# Editing a minibinder against peptide-methionine (R)-S-oxide reductase

The target is a bacterial peptide-methionine (R)-S-oxide reductase.

Target sequence: MSHDEDRSEGWRSFLPAGAEGDELGIDDDLAPLELDEGEWRARLDEAAFDVLREEGTERAFTHELNDEKRAGLYLCAGCGLPLFTSQMKYDSGTGWPSFYDCIDGHLDTRRDFKLFVPRTEYHCARCGGHQGHVFGDGPRPTGKRYCNNGVALRFVPRDGE

Starting binder sequence: RSAKEEEEYLKRKFEELKDEILAELRDAAKGVPEGEEHLKEFKKLVPPYREAGGLKALNAFYDEGGYYLDQIEKARRRANQ

Co-folded model of the target and the binder:
Amino acid sequence: MSHDEDRSEGWRSFLPAGAEGDELGIDDDLAPLELDEGEWRARLDEAAFDVLREEGTERAFTHELNDEKRAGLYLCAGCGLPLFTSQMKYDSGTGWPSFYDCIDGHLDTRRDFKLFVPRTEYHCARCGGHQGHVFGDGPRPTGKRYCNNGVALRFVPRDGE
Amino acid sequence: RSAKEEEEYLKRKFEELKDEILAELRDAAKGVPEGEEHLKEFKKLVPPYREAGGLKALNAFYDEGGYYLDQIEKARRRANQ
């Protein structure tokens, strides 16, 4: 297994055969995307806006992506940047979609010192949309758990399922 | 650190985190009946997370706190409309 391929270029192997990325709403342009609030509200439903733009948290055990197991890509729901592949996903038992790795360069992080246990927030590197928190309690090979709000993601199955 | 020492450390950290989150939620919910109901629901999570133990449960409990704080703040905004 090649983690380096999955982290930077390997995610393209999860695209549906014969499909154009832009037809699927996939956008891998890393230039910052800055929209005003009205444009975000027009683009996003209320639940997604609350998480992506206002740093809300969805209720545990509610999003259908908790149970998603098909091969495919997890995109930022705000801008379409691929953030995770299905290979990175695992069942953490926490009630939020969980990933042990991310696509290299497609997330940015920020330290959060609000409470005794510091948390690391992460967000989409393109649009800045809040996604969740990453912890050191994940499985091998990384030891990391990216704990993501499901409404902040859009899943694109590789095999048209 | 031994497995026993790590377990005791995490139990202490859970209680510290719990106290800090509850203080924040109580402050946010003060005088807001809908917010007080969310606080009651959060409190019901304390025993099962305490029993589960471990680092994963601690971190998931923190994320639960985030969810309930968000709900209480929304309730406060509704009450002020």

Every structure and binding effect described here is computed rather than measured.

The first trial, E16L, leaves predicted affinity similar to that of the starting design, which remains the running best. Binder position 16 lies in helix 1, and neither glutamate nor leucine keeps steady contact with the target from there.

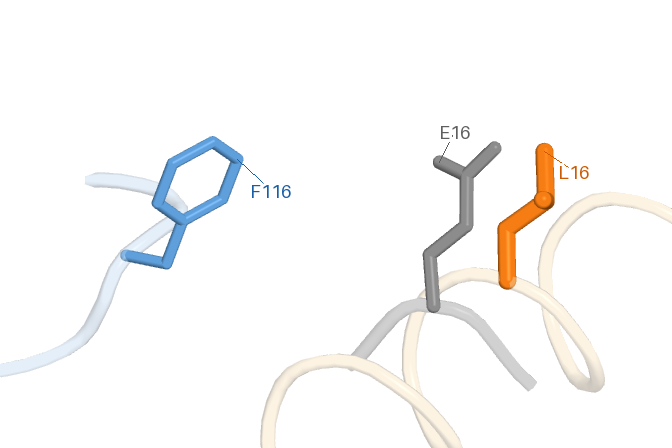
E16L and target Phe116, with the old side chain in gray, the new one in orange and the target in blue. Dashes in these pictures mark polar contacts in a single prediction; a bond that most other predictions lack is treated as absent in the text.

By the model's reckoning, D63E makes a far stronger binder than the running best. In binder helix 3, Asp63 already rests against target Trp96 and Phe135 and forms a salt bridge with target Arg119. Glu63 keeps all of this and adds a hydrogen bond to target His133. Its extra methylene probably lets the carboxylate reach both polar partners at once. D63E is carried forward.

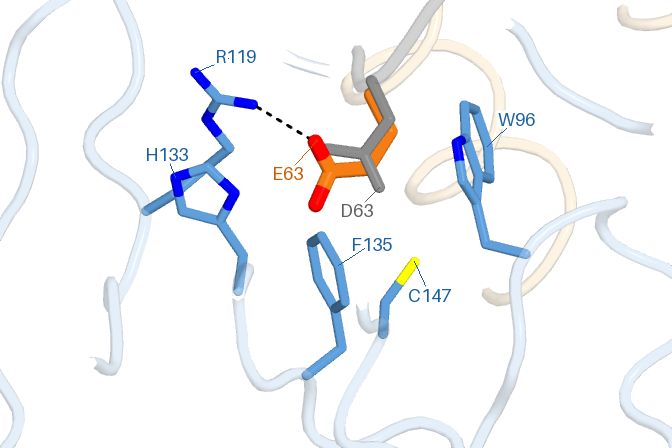
D63E among target Trp96, Arg119, His133 and Phe135.

The predicted affinity with N59V trails far behind that of the running best. Binder Asn59, in helix 3, lies against target Phe135 and hydrogen-bonds to target Asp137. Valine's side chain cannot make that bond, a plausible reason for the drop, though the variant cannot be placed reliably on the target.

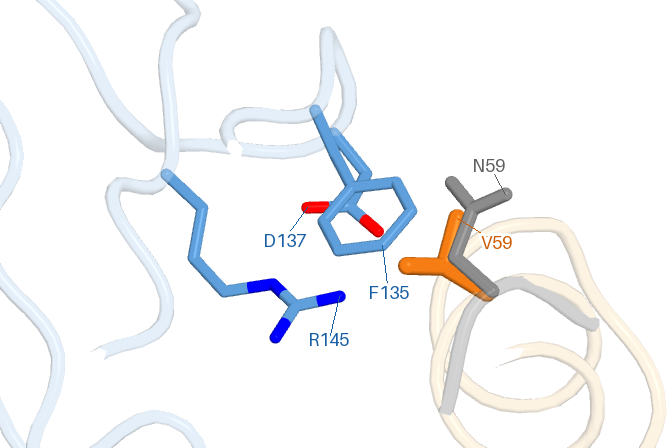
N59V laid onto the earlier design's pose, beside target Phe135, Asp137 and Arg145.

When E24W+E63Q is modeled, the complex is greatly destabilized. Beforehand, binder Glu24 in helix 1 touches target Leu115, and binder Glu63 pairs with target Arg119. The variant has no dependable binding position. Neutral glutamine would forfeit the salt bridge, but the bulky tryptophan may share the blame.

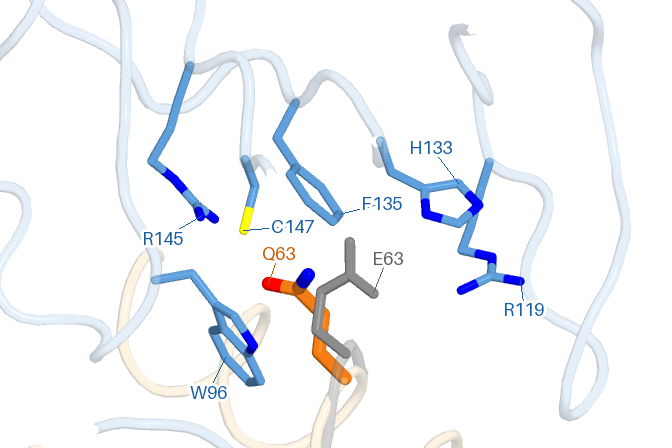
E63Q with target Trp96, Arg119, His133 and Phe135.

Set against the running best, Y67T+E73Y is predicted to bind far worse. Both edits fall in helix 3. Binder Tyr67 spans the target loop of Thr57, Glu58 and Arg59, and the smaller threonine loses Glu58. Binder Glu73 only grazes target Lys114, while tyrosine there finds no steady partner. Losing the ring at 67 seems the likelier cause, but contacts also shift elsewhere and neither edit is tested alone.

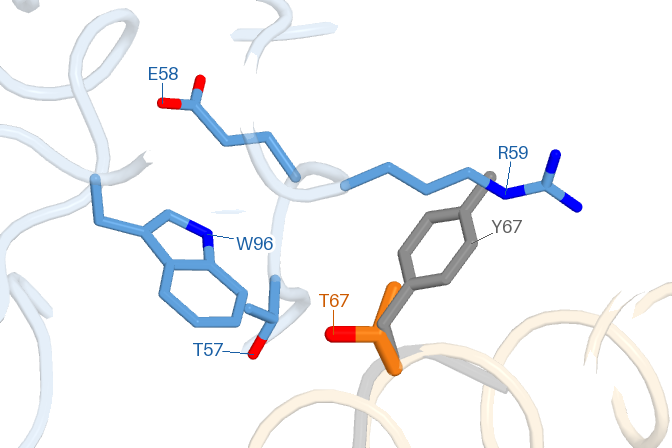
Y67T beside target Thr57, Glu58, Arg59 and Trp96.

For Y67W, the computed call is far worse binding. Tryptophan keeps binder position 67 aromatic, yet the variant finds no convincing placement on the target. Its larger ring system may not fit where tyrosine lies along target Thr57, Glu58 and Arg59.

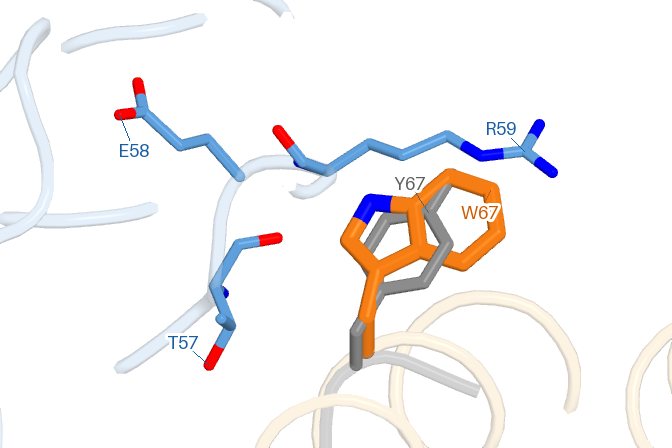
Y67W with target Thr57, Glu58 and Arg59.

With K56V, predicted affinity is higher than that of the running best. Binder Lys56, in helix 3, hydrogen-bonds to the backbone of target Ser92 and touches target Thr94 and Asp137. Valine retains only the Asp137 contact, so the contacts do not explain the gain. A compact side chain may simply cost less to hold still than a flexible lysine. K56V joins the running best.

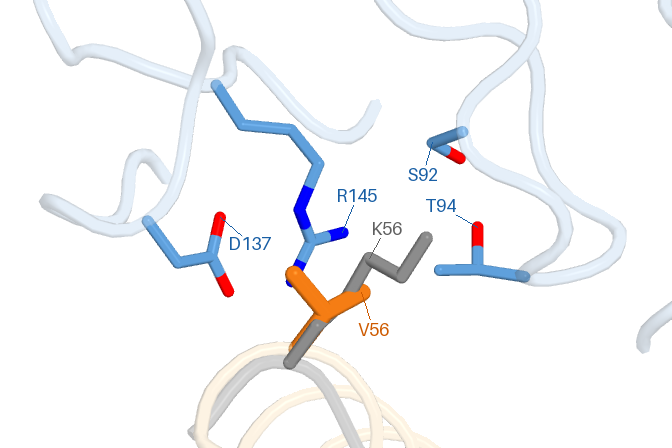
K56V near target Ser92, Thr94 and Asp137.

The model rates E63R a weaker binder than the running best. Binder Arg63 stays against target Trp96, His133 and Phe135 and gains hydrogen bonds to target Asn149 and the backbone of target Cys147. These apparently do not repay the loss of the Arg119 salt bridge and the His133 hydrogen bond.

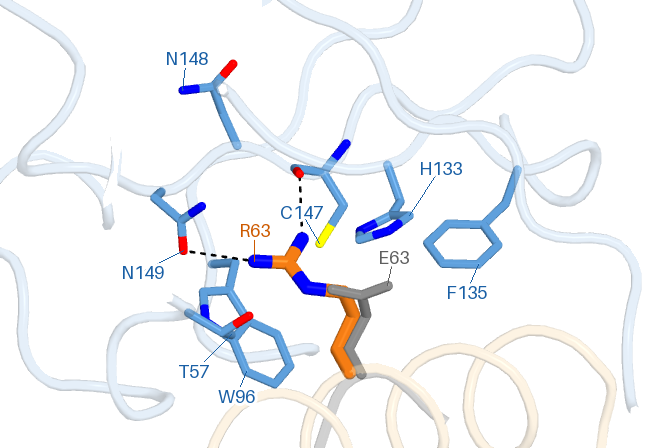
E63R among target Trp96, His133, Phe135, Cys147 and Asn149.

The affinity expected from E24R roughly equals that of the running best. Binder Glu24 leans on target Leu115, whereas arginine just skims target Lys114, Leu115 and Phe116. Charge seems to matter little here, and the edit is not kept.

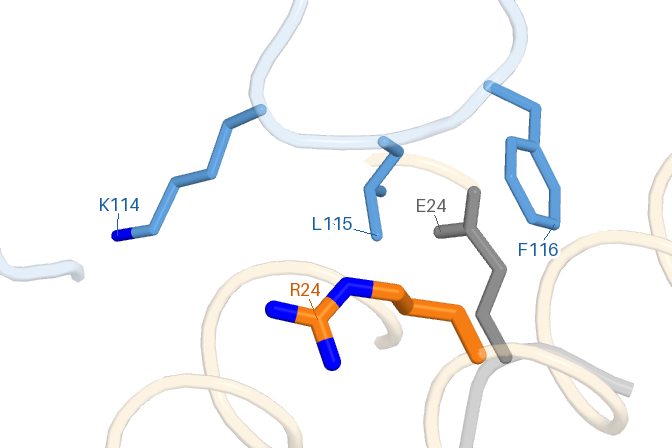
E24R beside target Lys114, Leu115 and Phe116.

L55N strongly destabilizes the modeled complex. Binder Leu55, in helix 3, sits against target Asp137, which asparagine hardly reaches. Farther away, binder Tyr62 loses its contact with target Arg119 and its hydrogen bond to the backbone of target Val117, and target Phe116 changes partners. The leucine's nonpolar bulk may help seat the whole helix.

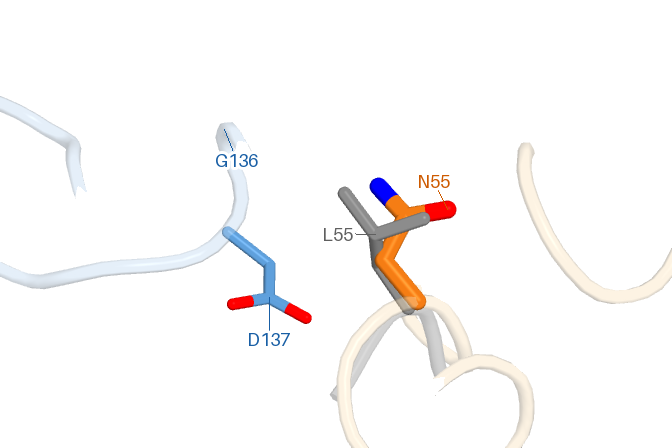
L55N next to target Gly136 and Asp137.

Compared with the running best, E63H+L69Q has worse predicted binding. Binder His63 touches target Trp96 and Cys147 but gives up glutamate's links to target Arg119, His133 and Phe135. Along the same helix, binder Leu69 contacts target Lys114 and Leu115, and glutamine keeps Leu115 while hydrogen-bonding to Lys114. The losses at 63 offer the readier explanation, although the two effects cannot be separated.

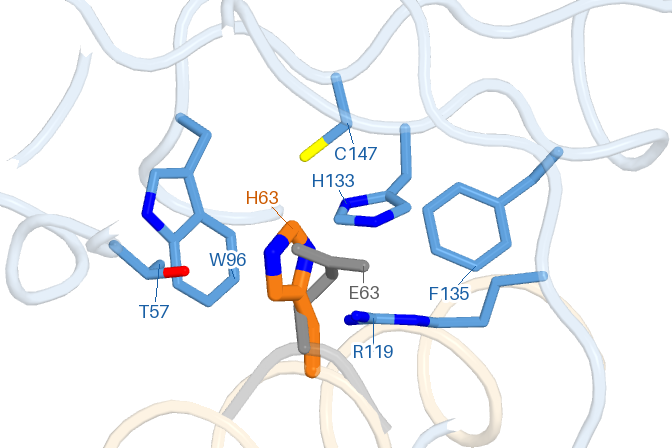
E63H with target Trp96, Arg119, His133, Phe135 and Cys147.

For E20I+Y62I, the prediction is better binding. In helix 1, binder Glu20 rests on target Phe116, while isoleucine only brushes that loop. In helix 3, binder Ile62 keeps tyrosine's contacts with target Val117 and Arg119 but drops target Leu115 and the backbone hydrogen bond to Val117. Meanwhile, binder Leu17 and Glu24 pick up target Val117 and Phe116, respectively. The pair may let the loop settle better against helix 1, though neither edit can be credited alone. Both are carried forward.

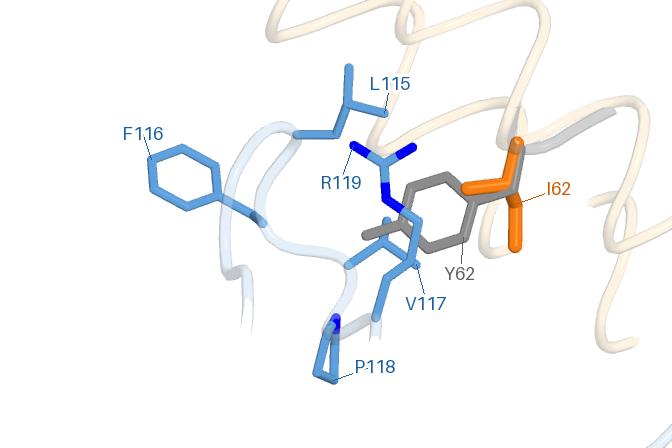
Y62I alongside target Leu115, Phe116, Val117 and Arg119.

A60M+E63D has far lower predicted affinity than the running best. Binder position 60, in helix 3, touches target Thr94 as either alanine or methionine. Binder Asp63 keeps the salt bridge to target Arg119 but loses target His133. That mirrors the second trial and suggests that reach matters, though methionine may add its own cost.

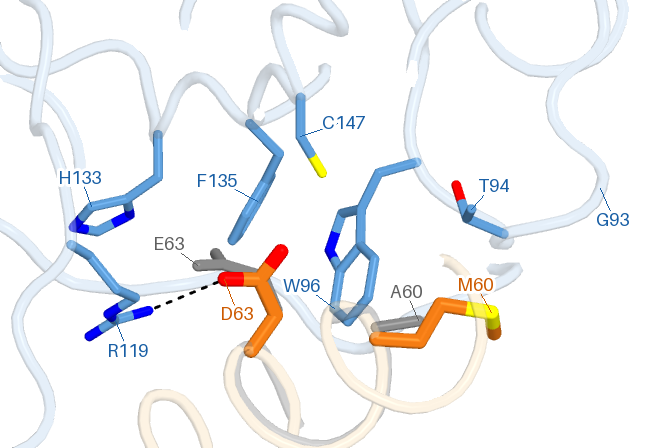
A60M+E63D with target Thr94, Trp96, Arg119 and His133.

According to the model, I62V binds about as well as the running best. Valine is a carbon smaller but still meets target Val117 and Arg119, so either branched side chain appears sufficient. The binder keeps Ile62.

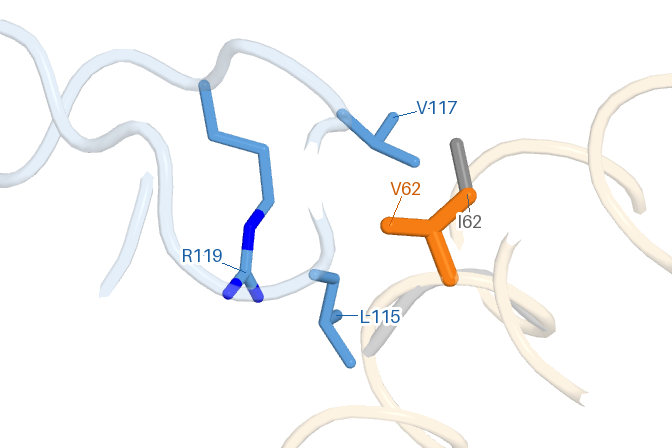
I62V near target Leu115, Val117 and Arg119.

The computed affinity with L17I about matches that of the running best. Leucine and isoleucine at binder position 17 both offer target Val117 a nonpolar surface, and their different branching seems unimportant. Leucine stays.

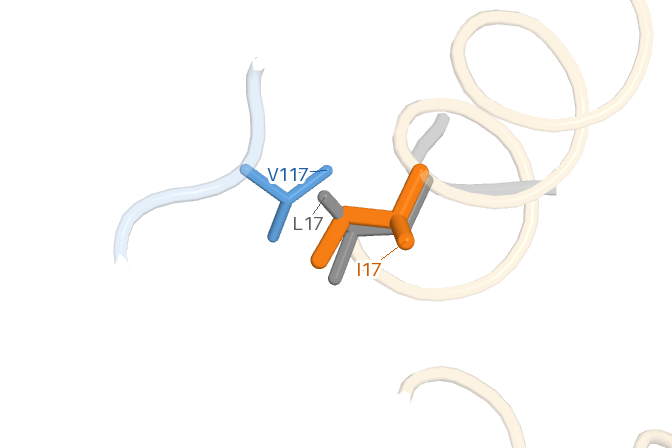
L17I beside target Val117.

When V56I+E64Q is modeled, the complex is essentially unaffected. Binder Ile56 touches target Asp137 as valine does, and binder Gln64, in helix 3, lies against target Trp96 as glutamate does. That contact probably needs no charge. Neither edit is kept.

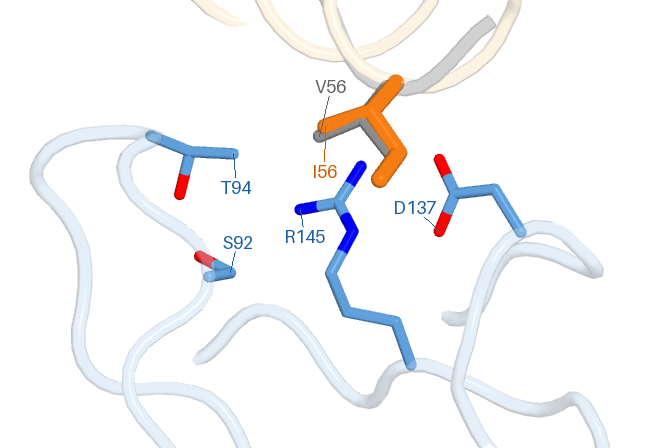
V56I with target Ser92, Thr94 and Asp137.

E63R, now tried in the design containing E20I+Y62I, is predicted to bind worse than the running best. Arginine again hydrogen-bonds to target Asn149 and the Cys147 backbone, and it touches target Thr57 and Trp96. Glutamate's contacts with target Arg119, His133 and Phe135 are gone, and the trade again appears unfavorable.

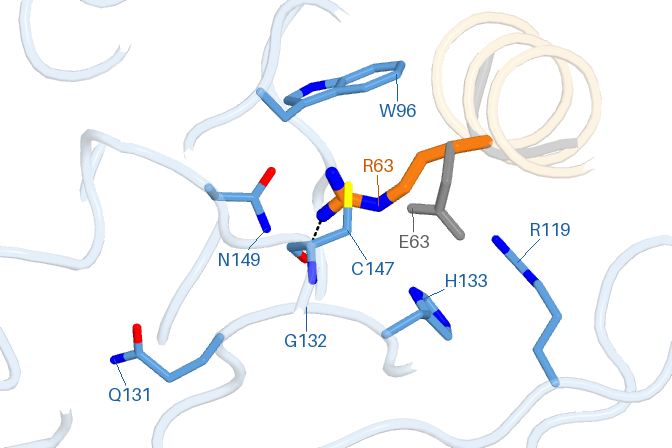
E63R among target Trp96, Arg119, His133, Cys147 and Asn149.

For E24M+Y67D, the model's call is far worse binding. Binder Met24 keeps target Phe116 and adds target Leu115. Binder Asp67 still touches target Thr57 and forms a salt bridge with target Arg59, but loses target Glu58. Given the other results at 67, a salt bridge is probably a poor substitute for tyrosine's broad face, although this trial does not isolate it.

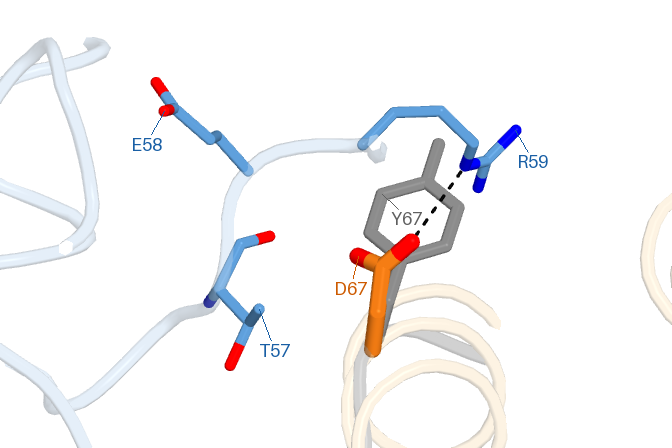
Y67D beside target Thr57, Glu58 and Arg59.

The best design overall carries E20I+K56V+Y62I+D63E. It has a confidently modeled interface and is predicted to bind far better than the start.

Final binder sequence: RSAKEEEEYLKRKFEELKDIILAELRDAAKGVPEGEEHLKEFKKLVPPYREAGGLVALNAFIEEGGYYLDQIEKARRRANQ

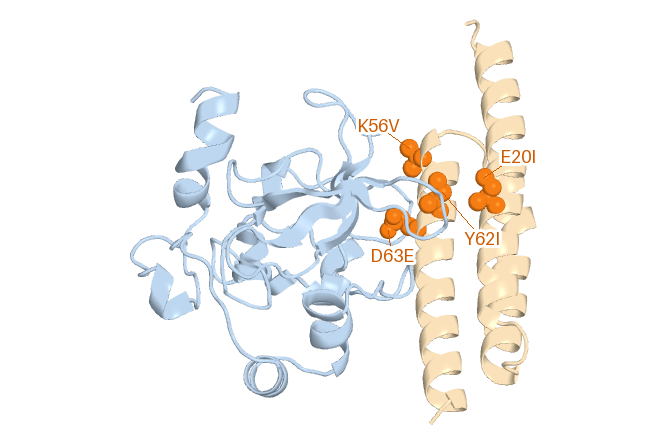
The final complex, with the target in pale blue, the binder in pale orange and side chains that differ from the start as orange spheres.

Against this target, the predictions favor an interface carried by binder helix 3. They prefer glutamate at 63, which reaches both target Arg119 and His133. Aspartate and arginine fall behind, as do the paired edits containing glutamine or histidine. They also favor Asn59 for its hydrogen bond to target Asp137, nonpolar Leu55 beside that same residue, and Tyr67 across the target loop from Thr57 to Arg59. Valine at 59, asparagine at 55 and tryptophan at 67 each carry a large predicted cost, and small polar residues at 67 also look worth avoiding.

At binder positions 56 and 62, the predictions favor valine or isoleucine, though the gain at 62 is seen only together with Ile20. In helix 1, leucine or isoleucine at 17 suits target Val117, while positions 16 and 24 tolerate the single edits tried.